Client: The target is a bacterial acetyltransferase: MKREPNEIEPHEIAEAVRQACIAAALAAYEDAGMNGLCHEGRWECSVDAMRALNVGAIVEQIENKRTSN

The starting nanobody, numbered sequentially along its chain, is: QVQLQESGGGLVQAGGSLRLSCAASGNVLLVISAGWYRQAPGKERELVASIRSPRSINYADSVKGRFTISRDNAKNTVYLQMNSLKPEDTAVYYCAALVVTLVDTEYFEYEASSYWGQGTQVTVSS

The two are predicted to dock like this:
Amino acid sequence: MKREPNEIEPHEIAEAVRQACIAAALAAYEDAGMNGLCHEGRWECSVDAMRALNVGAIVEQIENKRTSN
Amino acid sequence: QVQLQESGGGLVQAGGSLRLSCAASGNVLLVISAGWYRQAPGKERELVASIRSPRSINYADSVKGRFTISRDNAKNTVYLQMNSLKPEDTAVYYCAALVVTLVDTEYFEYEASSYWGQGTQVTVSS
């Protein structure tokens, strides 16, 4: 199958997911810490945030932004 | 851009139940954490319940055992089930959430920011 010129390449999807995971984990860790959780609790929140990510939504959002400008 | 919209408030008799919903819309990737706050006339806004993960849920002492916070990540929606309502639960209920959004597609940058809803009135009559 041929890709559209604006189509997301596989390595771009991988990078977007990696960056989304990092952002989710860092935000969850910091938020948990500001609310008094110990380091184990902060770690669990970070992992849960990464688990909650919707990979399909990540791809869709990038496609939408690129096609709209 | 991101909006939090509360719904489900209203008038209910003491002992009754209501379910509040808070839906995050816009360029939302993930709700990291969320909480319900309430403010009665003449009082300061207070935290009612918060959720960060299935194992990190907190309640105000005054609502423990009666209120339950939960969320649906697929819908970016947070809920507050309120049972055994009392007249002192009367207040405007606000949703607040820490939300991750996509900022830049060239470098795949994401940002976390906090947002508040406009509030929904809950009135419990005796």

Consultant: All structures and binding effects here are computed estimates that only experiments could confirm.

Client: If Ser33Thr + Leu102Lys went into the binder, would the complex be more or less stable?

Consultant: Less stable, the prediction says. In CDR1, Ser33 hydrogen-bonds to the target's Asp31, which threonine only grazes. In CDR3, Leu102 rests against the target's Gln61 and Ile62, while lysine finds no lasting partner. The binder also shifts position, and either mutation could be responsible.

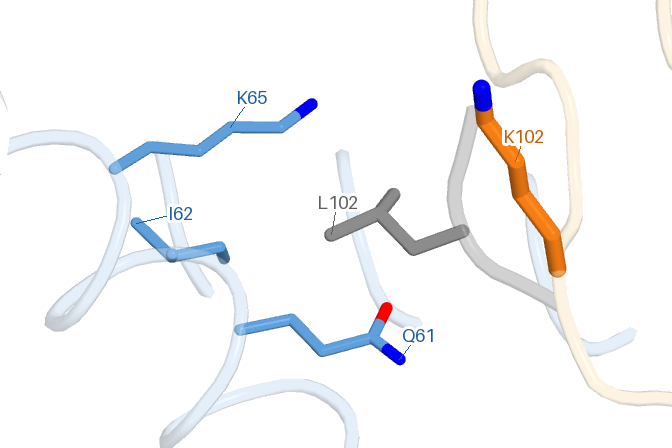
Leu102Lys near the target's Gln61, Ile62 and Lys65, with the old side chain gray, the new one orange and target residues blue. The close-ups each come from a single predicted structure, whose polar contacts are dashed; the text counts only contacts that most of the models share.

Client: I'd welcome your opinion on whether Leu29Lys + Ser53Glu pushes affinity up or down.

Consultant: Sharply down, as predicted. Leu29 in CDR1 lies against the target's hydrophobic Leu53 and Ile58, and Ser53 in CDR2 hydrogen-bonds to its Asp48. The mutant has no reliable placement, so its contacts are unknown. A charge on a greasy patch and an acid beside an acid are both plausible causes.

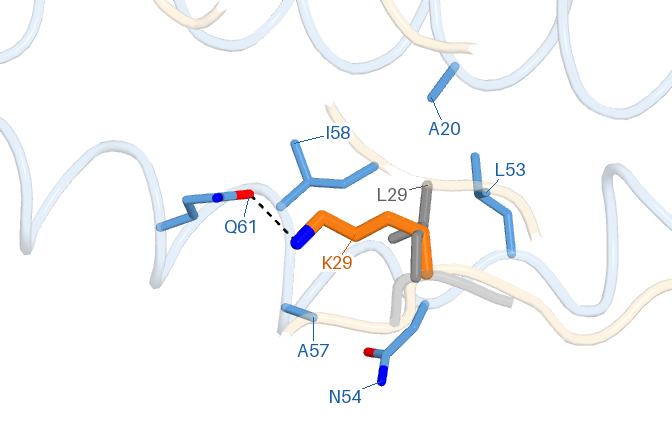
Leu29Lys with the target's Leu53, Ala57 and Ile58.

Client: Is Tyr110Arg likely to make the binder stickier toward the target?

Consultant: No, likely much less sticky. Tyr110 in CDR3 covers the target's Gln19, Ala20 and Ala23. Arginine keeps the alanines but loses Gln19, and the binder's Leu102 slips off the target's Ile62. A flat ring probably suits this largely nonpolar helix surface better than a flexible, charged chain.

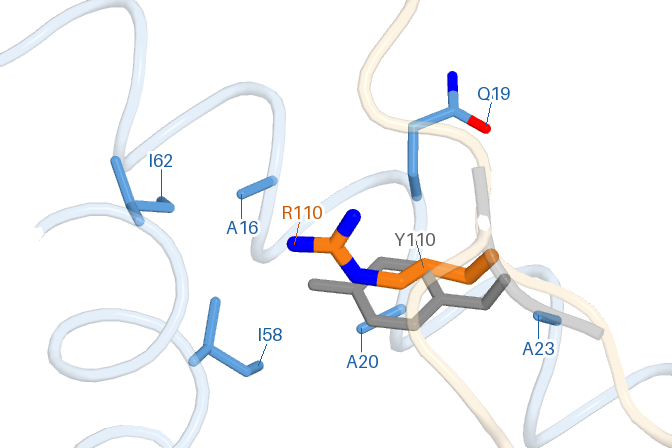
Tyr110Arg with the target's Gln19, Ala20 and Ala23.

Client: After Tyr107Asp + Phe108Tyr, does binding go down?

Consultant: No, predicted binding stays level, so I keep the starting design. Position 107 in CDR3 only brushes the target's Gln19 with either side chain. Tyr108 preserves phenylalanine's contacts with the target's Glu12, Glu15, Ala16, Gln19 and Ile62. It adds a hydrogen bond to Glu12, yet the pair brings no net benefit.

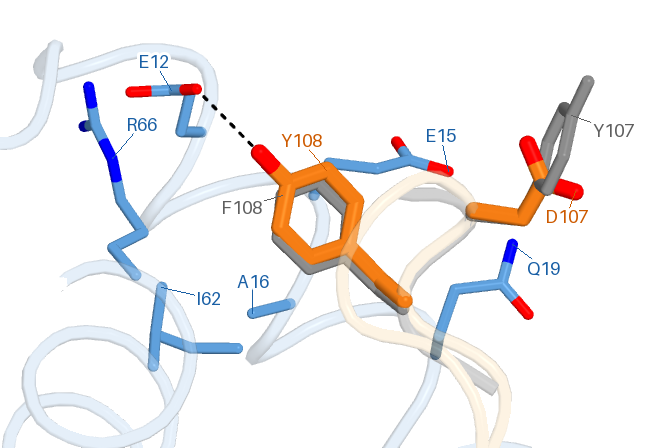
Phe108Tyr and Tyr107Asp with the target's Glu12, Glu15, Ala16 and Gln19.

Client: What's the likely effect of Phe108Arg?

Consultant: Likely a loss in binding. The target's Glu12 and Glu15 might seem to invite a positive charge, but arginine engages neither and only skims Ala16, Gln19 and Ile62. The loss of the ring's close fit probably explains the result.

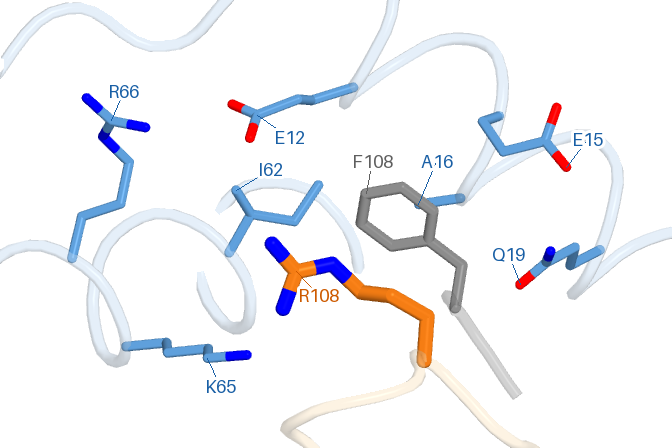
Phe108Arg with the target's Glu12, Glu15, Ala16 and Ile62.

Client: Would Thr105Ala make the complex more or less stable?

Consultant: More stable, by the prediction, and this becomes the best design so far. Thr105 in CDR3 touches the target's Ile62 and Lys65 and makes a backbone hydrogen bond to Arg66. Alanine keeps only the Lys65 contact here, so the contacts don't explain the gain. Further mutants carry Ala105.

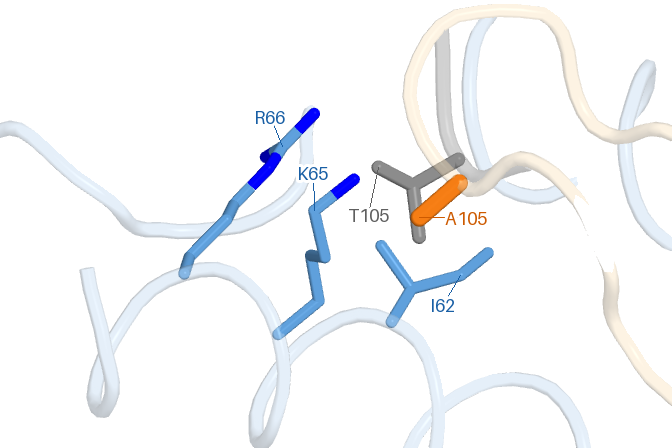
Thr105Ala with the target's Ile62, Lys65 and Arg66.

Client: In your opinion, does Ile32His + Ser33Lys push affinity up or down?

Consultant: Predicted affinity drops steeply. Ile32 in CDR1 sits on the target's Ala24, Ala27 and Ala28, while histidine reaches only Ala28. Lys33 touches the target's Asp31 but forms no salt bridge to replace serine's hydrogen bond. These larger polar residues may fit poorly against the helix, though I can't separate their effects.

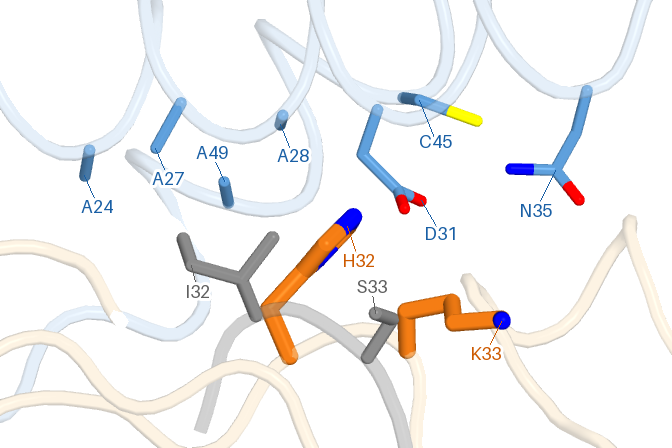
Ile32His and Ser33Lys with the target's Ala24, Ala27, Ala28 and Asp31.

Client: Is Leu30Phe + Ile32Val likely to make the binder stickier?

Consultant: No, likely less sticky. Phe30 in CDR1 meets the same target residues as leucine: Ala49, Ala52 and Leu53. The shorter Val32 keeps the target's Ala27 and Ala28 but loses Ala24. Both mutations preserve hydrophobic character, so shape seems to matter too.

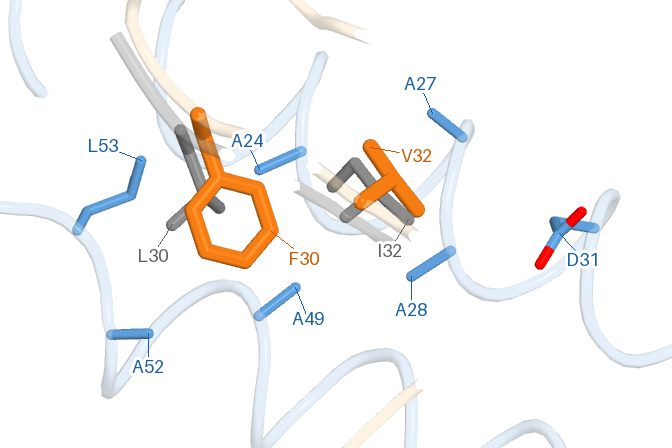
Leu30Phe and Ile32Val with the target's Ala24, Ala28, Ala49 and Leu53.

Client: With Leu102Val + Tyr110Arg, does binding fall?

Consultant: Yes, predicted binding falls a long way. The binder repositions, with Val102 touching the target's Ala57 and Gln61 but missing Ile62. Arg110 leaves the target's Gln19 and Ala20 for Leu26. Tyr110Arg was very costly alone, so this says little about valine.

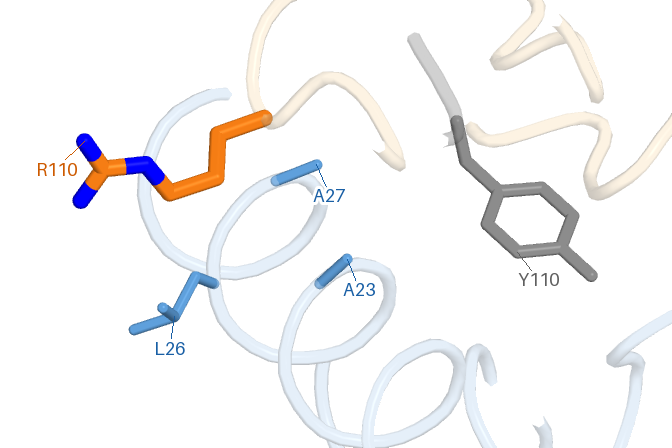
Tyr110Arg with the target's Ala23, Leu26 and Ala27, the old binder laid onto the new pose.

Client: What would you expect from Asn27Tyr + Phe108Arg?

Consultant: I'd expect a loss in binding. Asn27 in CDR1 makes a backbone hydrogen bond to the target's Gln61, whereas tyrosine lies against Gln61 and Lys65. Arg108 keeps most of the ring's neighbors this time, but sits near the target's Arg66, where the positive charges may repel. Arginine also hurt alone, leaving tyrosine's role unclear.

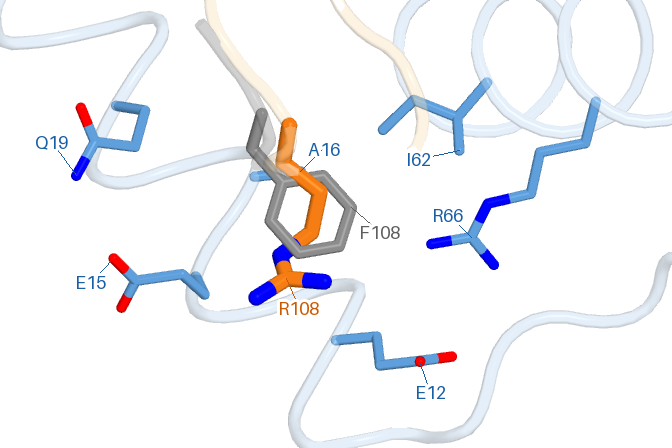
Phe108Arg with the target's Glu12, Glu15, Ile62 and Arg66.

Client: If Leu98His + Tyr110Phe went in, would the complex be more or less stable?

Consultant: About equally stable in the prediction, so neither is kept. His98 in CDR3 retains leucine's contact with the target's Asp31 and adds a hydrogen bond to it. Phe110 covers the target's Gln19 and Ala20 as tyrosine does, suggesting that the ring matters more than its hydroxyl.

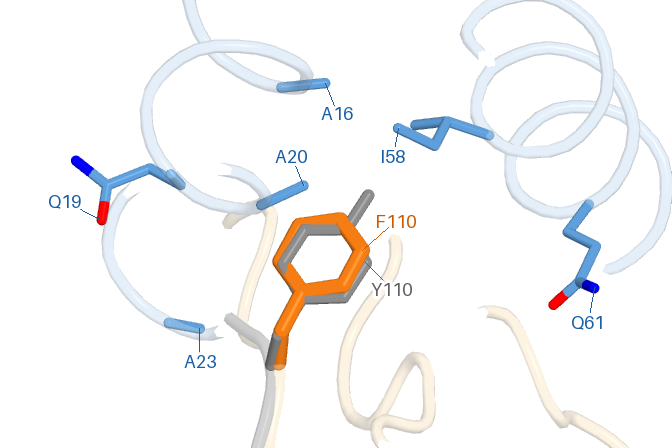
Tyr110Phe with the target's Gln19, Ala20 and Ala23.

Client: Which way do you think Ser53Tyr pushes affinity?

Consultant: Down, according to the prediction. In the best design so far, Ser53 only lightly meets the target's Cys45 and Asp48. Tyrosine spreads over Asp48, Ala49 and Ala52, but the binder's Leu30 loses that same Ala52, and its Ile32 loses the target's Ala24. The ring may be crowding out CDR1.

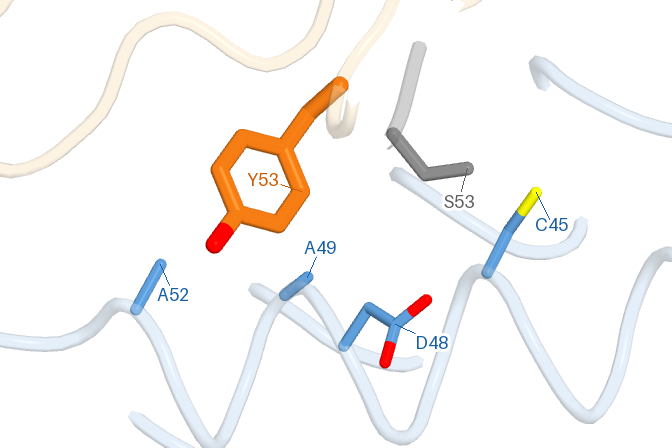
Ser53Tyr with the target's Cys45, Asp48, Ala49 and Ala52.

Client: Is Ser56Val likely to make the binder stickier?

Consultant: No, likely unchanged. Ser56 in CDR2 just grazes the target's Leu37, while valine settles against Leu37 and Cys45. That patch appears to accept a nonpolar group, but the added contact brings no clear gain, so serine stays.

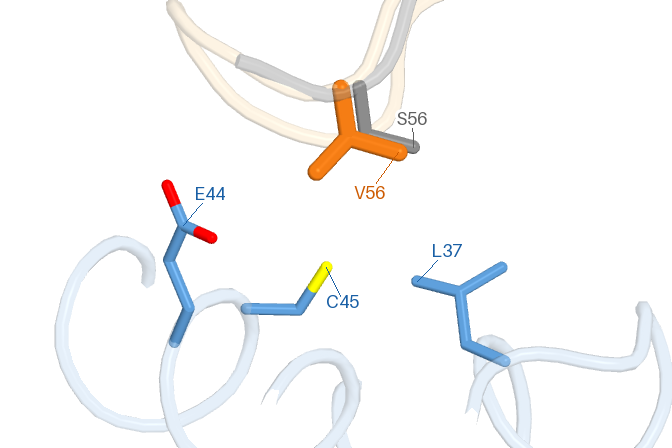
Ser56Val with the target's Leu37, Glu44 and Cys45.

Client: After Arg52Leu + Ser56Tyr, does binding go down?

Consultant: No, predicted binding goes up, making this the best design so far. Arg52 in CDR2 forms a salt bridge with the target's Asp31 and a hydrogen bond to Asn35. Leucine gives up both and nestles against Asn35 and Leu37. Tyr56 extends across the target's Leu37, Gly41, Glu44 and Cys45, hydrogen-bonding to Glu44. Covering this patch may outweigh the lost salt bridge, though the credit belongs to the pair. Both carry forward alongside Ala105.

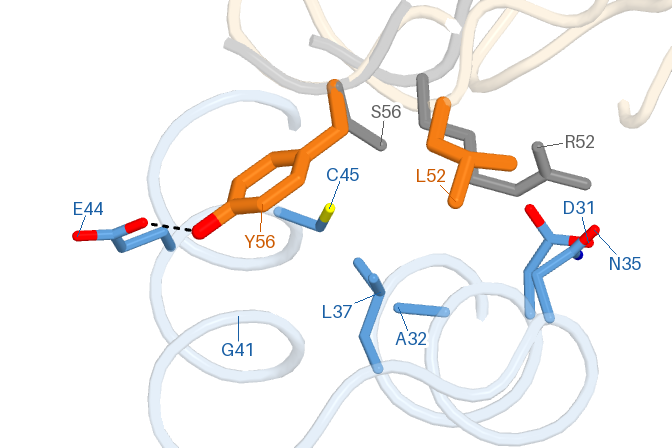
Arg52Leu and Ser56Tyr with the target's Asp31, Asn35, Leu37, Glu44 and Cys45.

Client: What's the likely effect of Val28Ile + Leu102Gly?

Consultant: Likely a loss in binding. Position 28 in CDR1 has only glancing contact with the target either way. Leu102 now lies against the target's Gln61, Ile62 and Lys65, while glycine scarcely reaches Gln61. I suspect the missing leucine side chain, but it isn't isolated here.

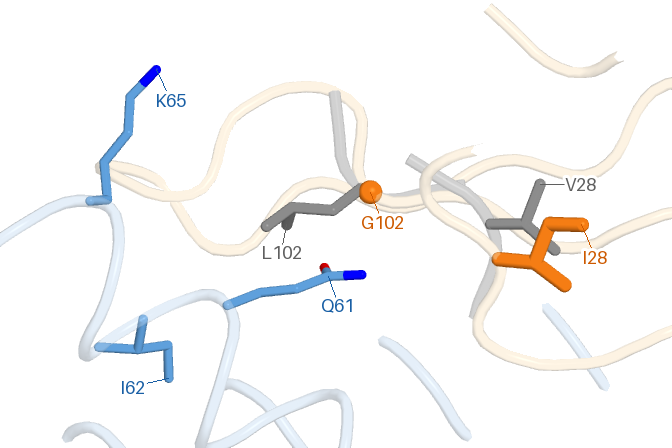
Leu102Gly and Val28Ile with the target's Gln61, Ile62 and Lys65.

Client: Would the complex be more or less stable with Leu30Gly?

Consultant: It is computed to be less stable. Leu30 covers the target's Ala52 and Leu53, whereas glycine hardly meets Ala52. The binder's neighboring Leu29 also loses the target's Leu53. Removing the side chain probably uncovers a hydrophobic patch and may loosen the loop.

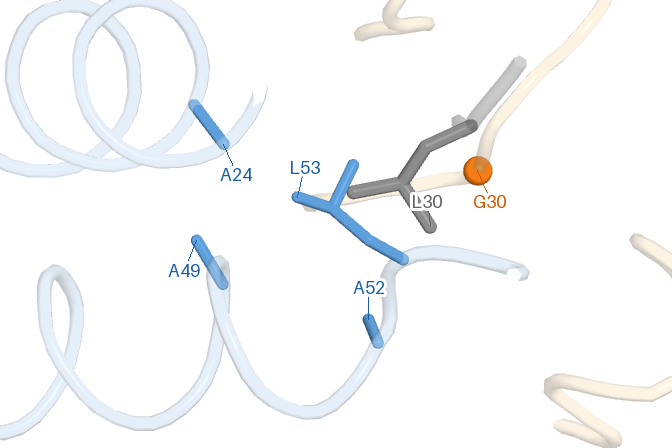
Leu30Gly with the target's Ala49, Ala52 and Leu53.

Client: I'd like your view on whether Phe108Lys pushes affinity up or down.

Consultant: Neither direction, the prediction suggests, so phenylalanine stays. Lysine keeps the ring's contacts with the target's Glu12, Glu15, Ala16 and Ile62, loses Arg66, and forms a salt bridge with Glu12. Neither arginine mutant made that bridge, which may explain why these positive residues fare differently.

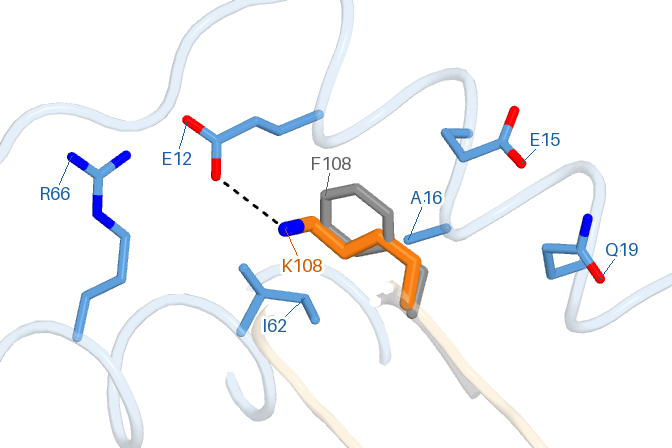
Phe108Lys with the target's Glu12, Glu15, Ala16 and Ile62.

Client: Is Leu102Asn + Glu106Arg likely to make the binder stickier?

Consultant: No, likely far less sticky. Leu102's hold on the target's Gln61, Ile62 and Lys65 disappears, as does the faint contact between the binder's Glu106 and the target's Arg66. Neither replacement finds a stable partner, and the binder shifts. Lost hydrophobic contact or the charge reversal near Arg66 could be responsible.

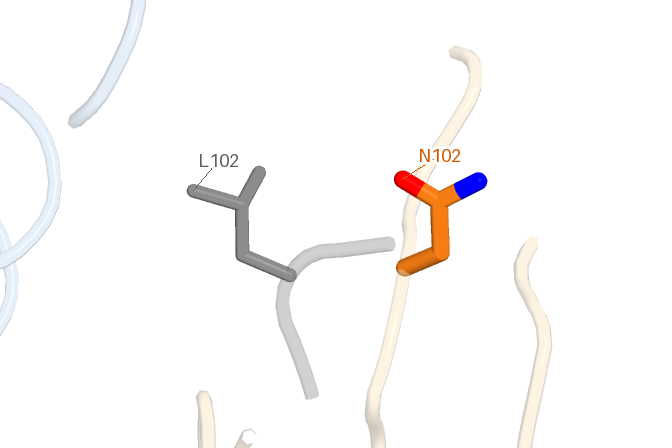
Leu102Asn, with the old binder laid onto the new pose and no target residue close enough to draw.

Client: Does binding drop after Ile32Glu + Leu102Pro?

Consultant: Yes, predicted binding drops heavily. Ile32 touches the target's Ala24 and Ala28. Glutamate keeps only Ala28 and brings a negative charge close to the target's Asp31. Pro102 retains the target's Gln61 but loses Ile62 and Lys65. Charge repulsion and poorer hydrophobic coverage may both contribute.

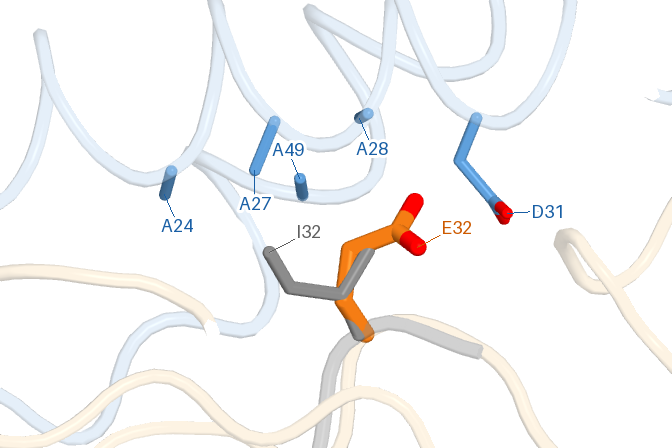
Ile32Glu with the target's Ala24, Ala28 and Asp31.

Client: Which design is best overall?

Consultant: The one carrying Arg52Leu + Ser56Tyr + Thr105Ala, which is predicted to bind better than the start and has a confidently modelled interface: QVQLQESGGGLVQAGGSLRLSCAASGNVLLVISAGWYRQAPGKERELVASILSPRYINYADSVKGRFTISRDNAKNTVYLQMNSLKPEDTAVYYCAALVVTLVDAEYFEYEASSYWGQGTQVTVSS

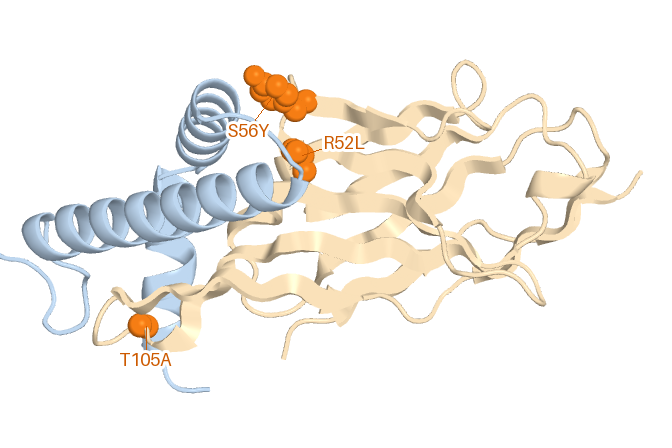
The final complex, with the target pale blue, the binder pale orange and side chains that differ from the start as orange spheres.

Client: What does this target want from a binder?

Consultant: The predictions favor hydrophobic side chains fitted to its alanine-rich helices. In CDR1, the binder's Leu29 and Leu30 cover the target's Ala52, Leu53, Ala57 and Ile58. The binder's Ile32 sits on the target's Ala24 and Ala28, with Ser33 hydrogen-bonding to Asp31.

In CDR2, they favor Leu52 and Tyr56 together around the target's Leu37, and a small serine at binder position 53 beside the target's Asp48. The binder's Arg55, never varied, forms salt bridges with the target's Glu44 and Asp48.

In CDR3, they favor alanine at 105, a ring at 110 over the target's Gln19 and Ala20, and leucine at 102 against the target's Ile62. Every mutant replacing that leucine fares worse, though each carries another mutation. Binder position 108 needs to stay against the target's Glu12, Glu15 and Ala16, and appears to accept phenylalanine, tyrosine or lysine.

The predictions argue against arginine at binder positions 108 and 110, glycine at 30 and a bulky ring at 53. From paired mutations only, they also discourage charges at 29, 32 and 102. An extra hydrogen bond or salt bridge need not raise predicted affinity, so preserving the hydrophobic fit comes first.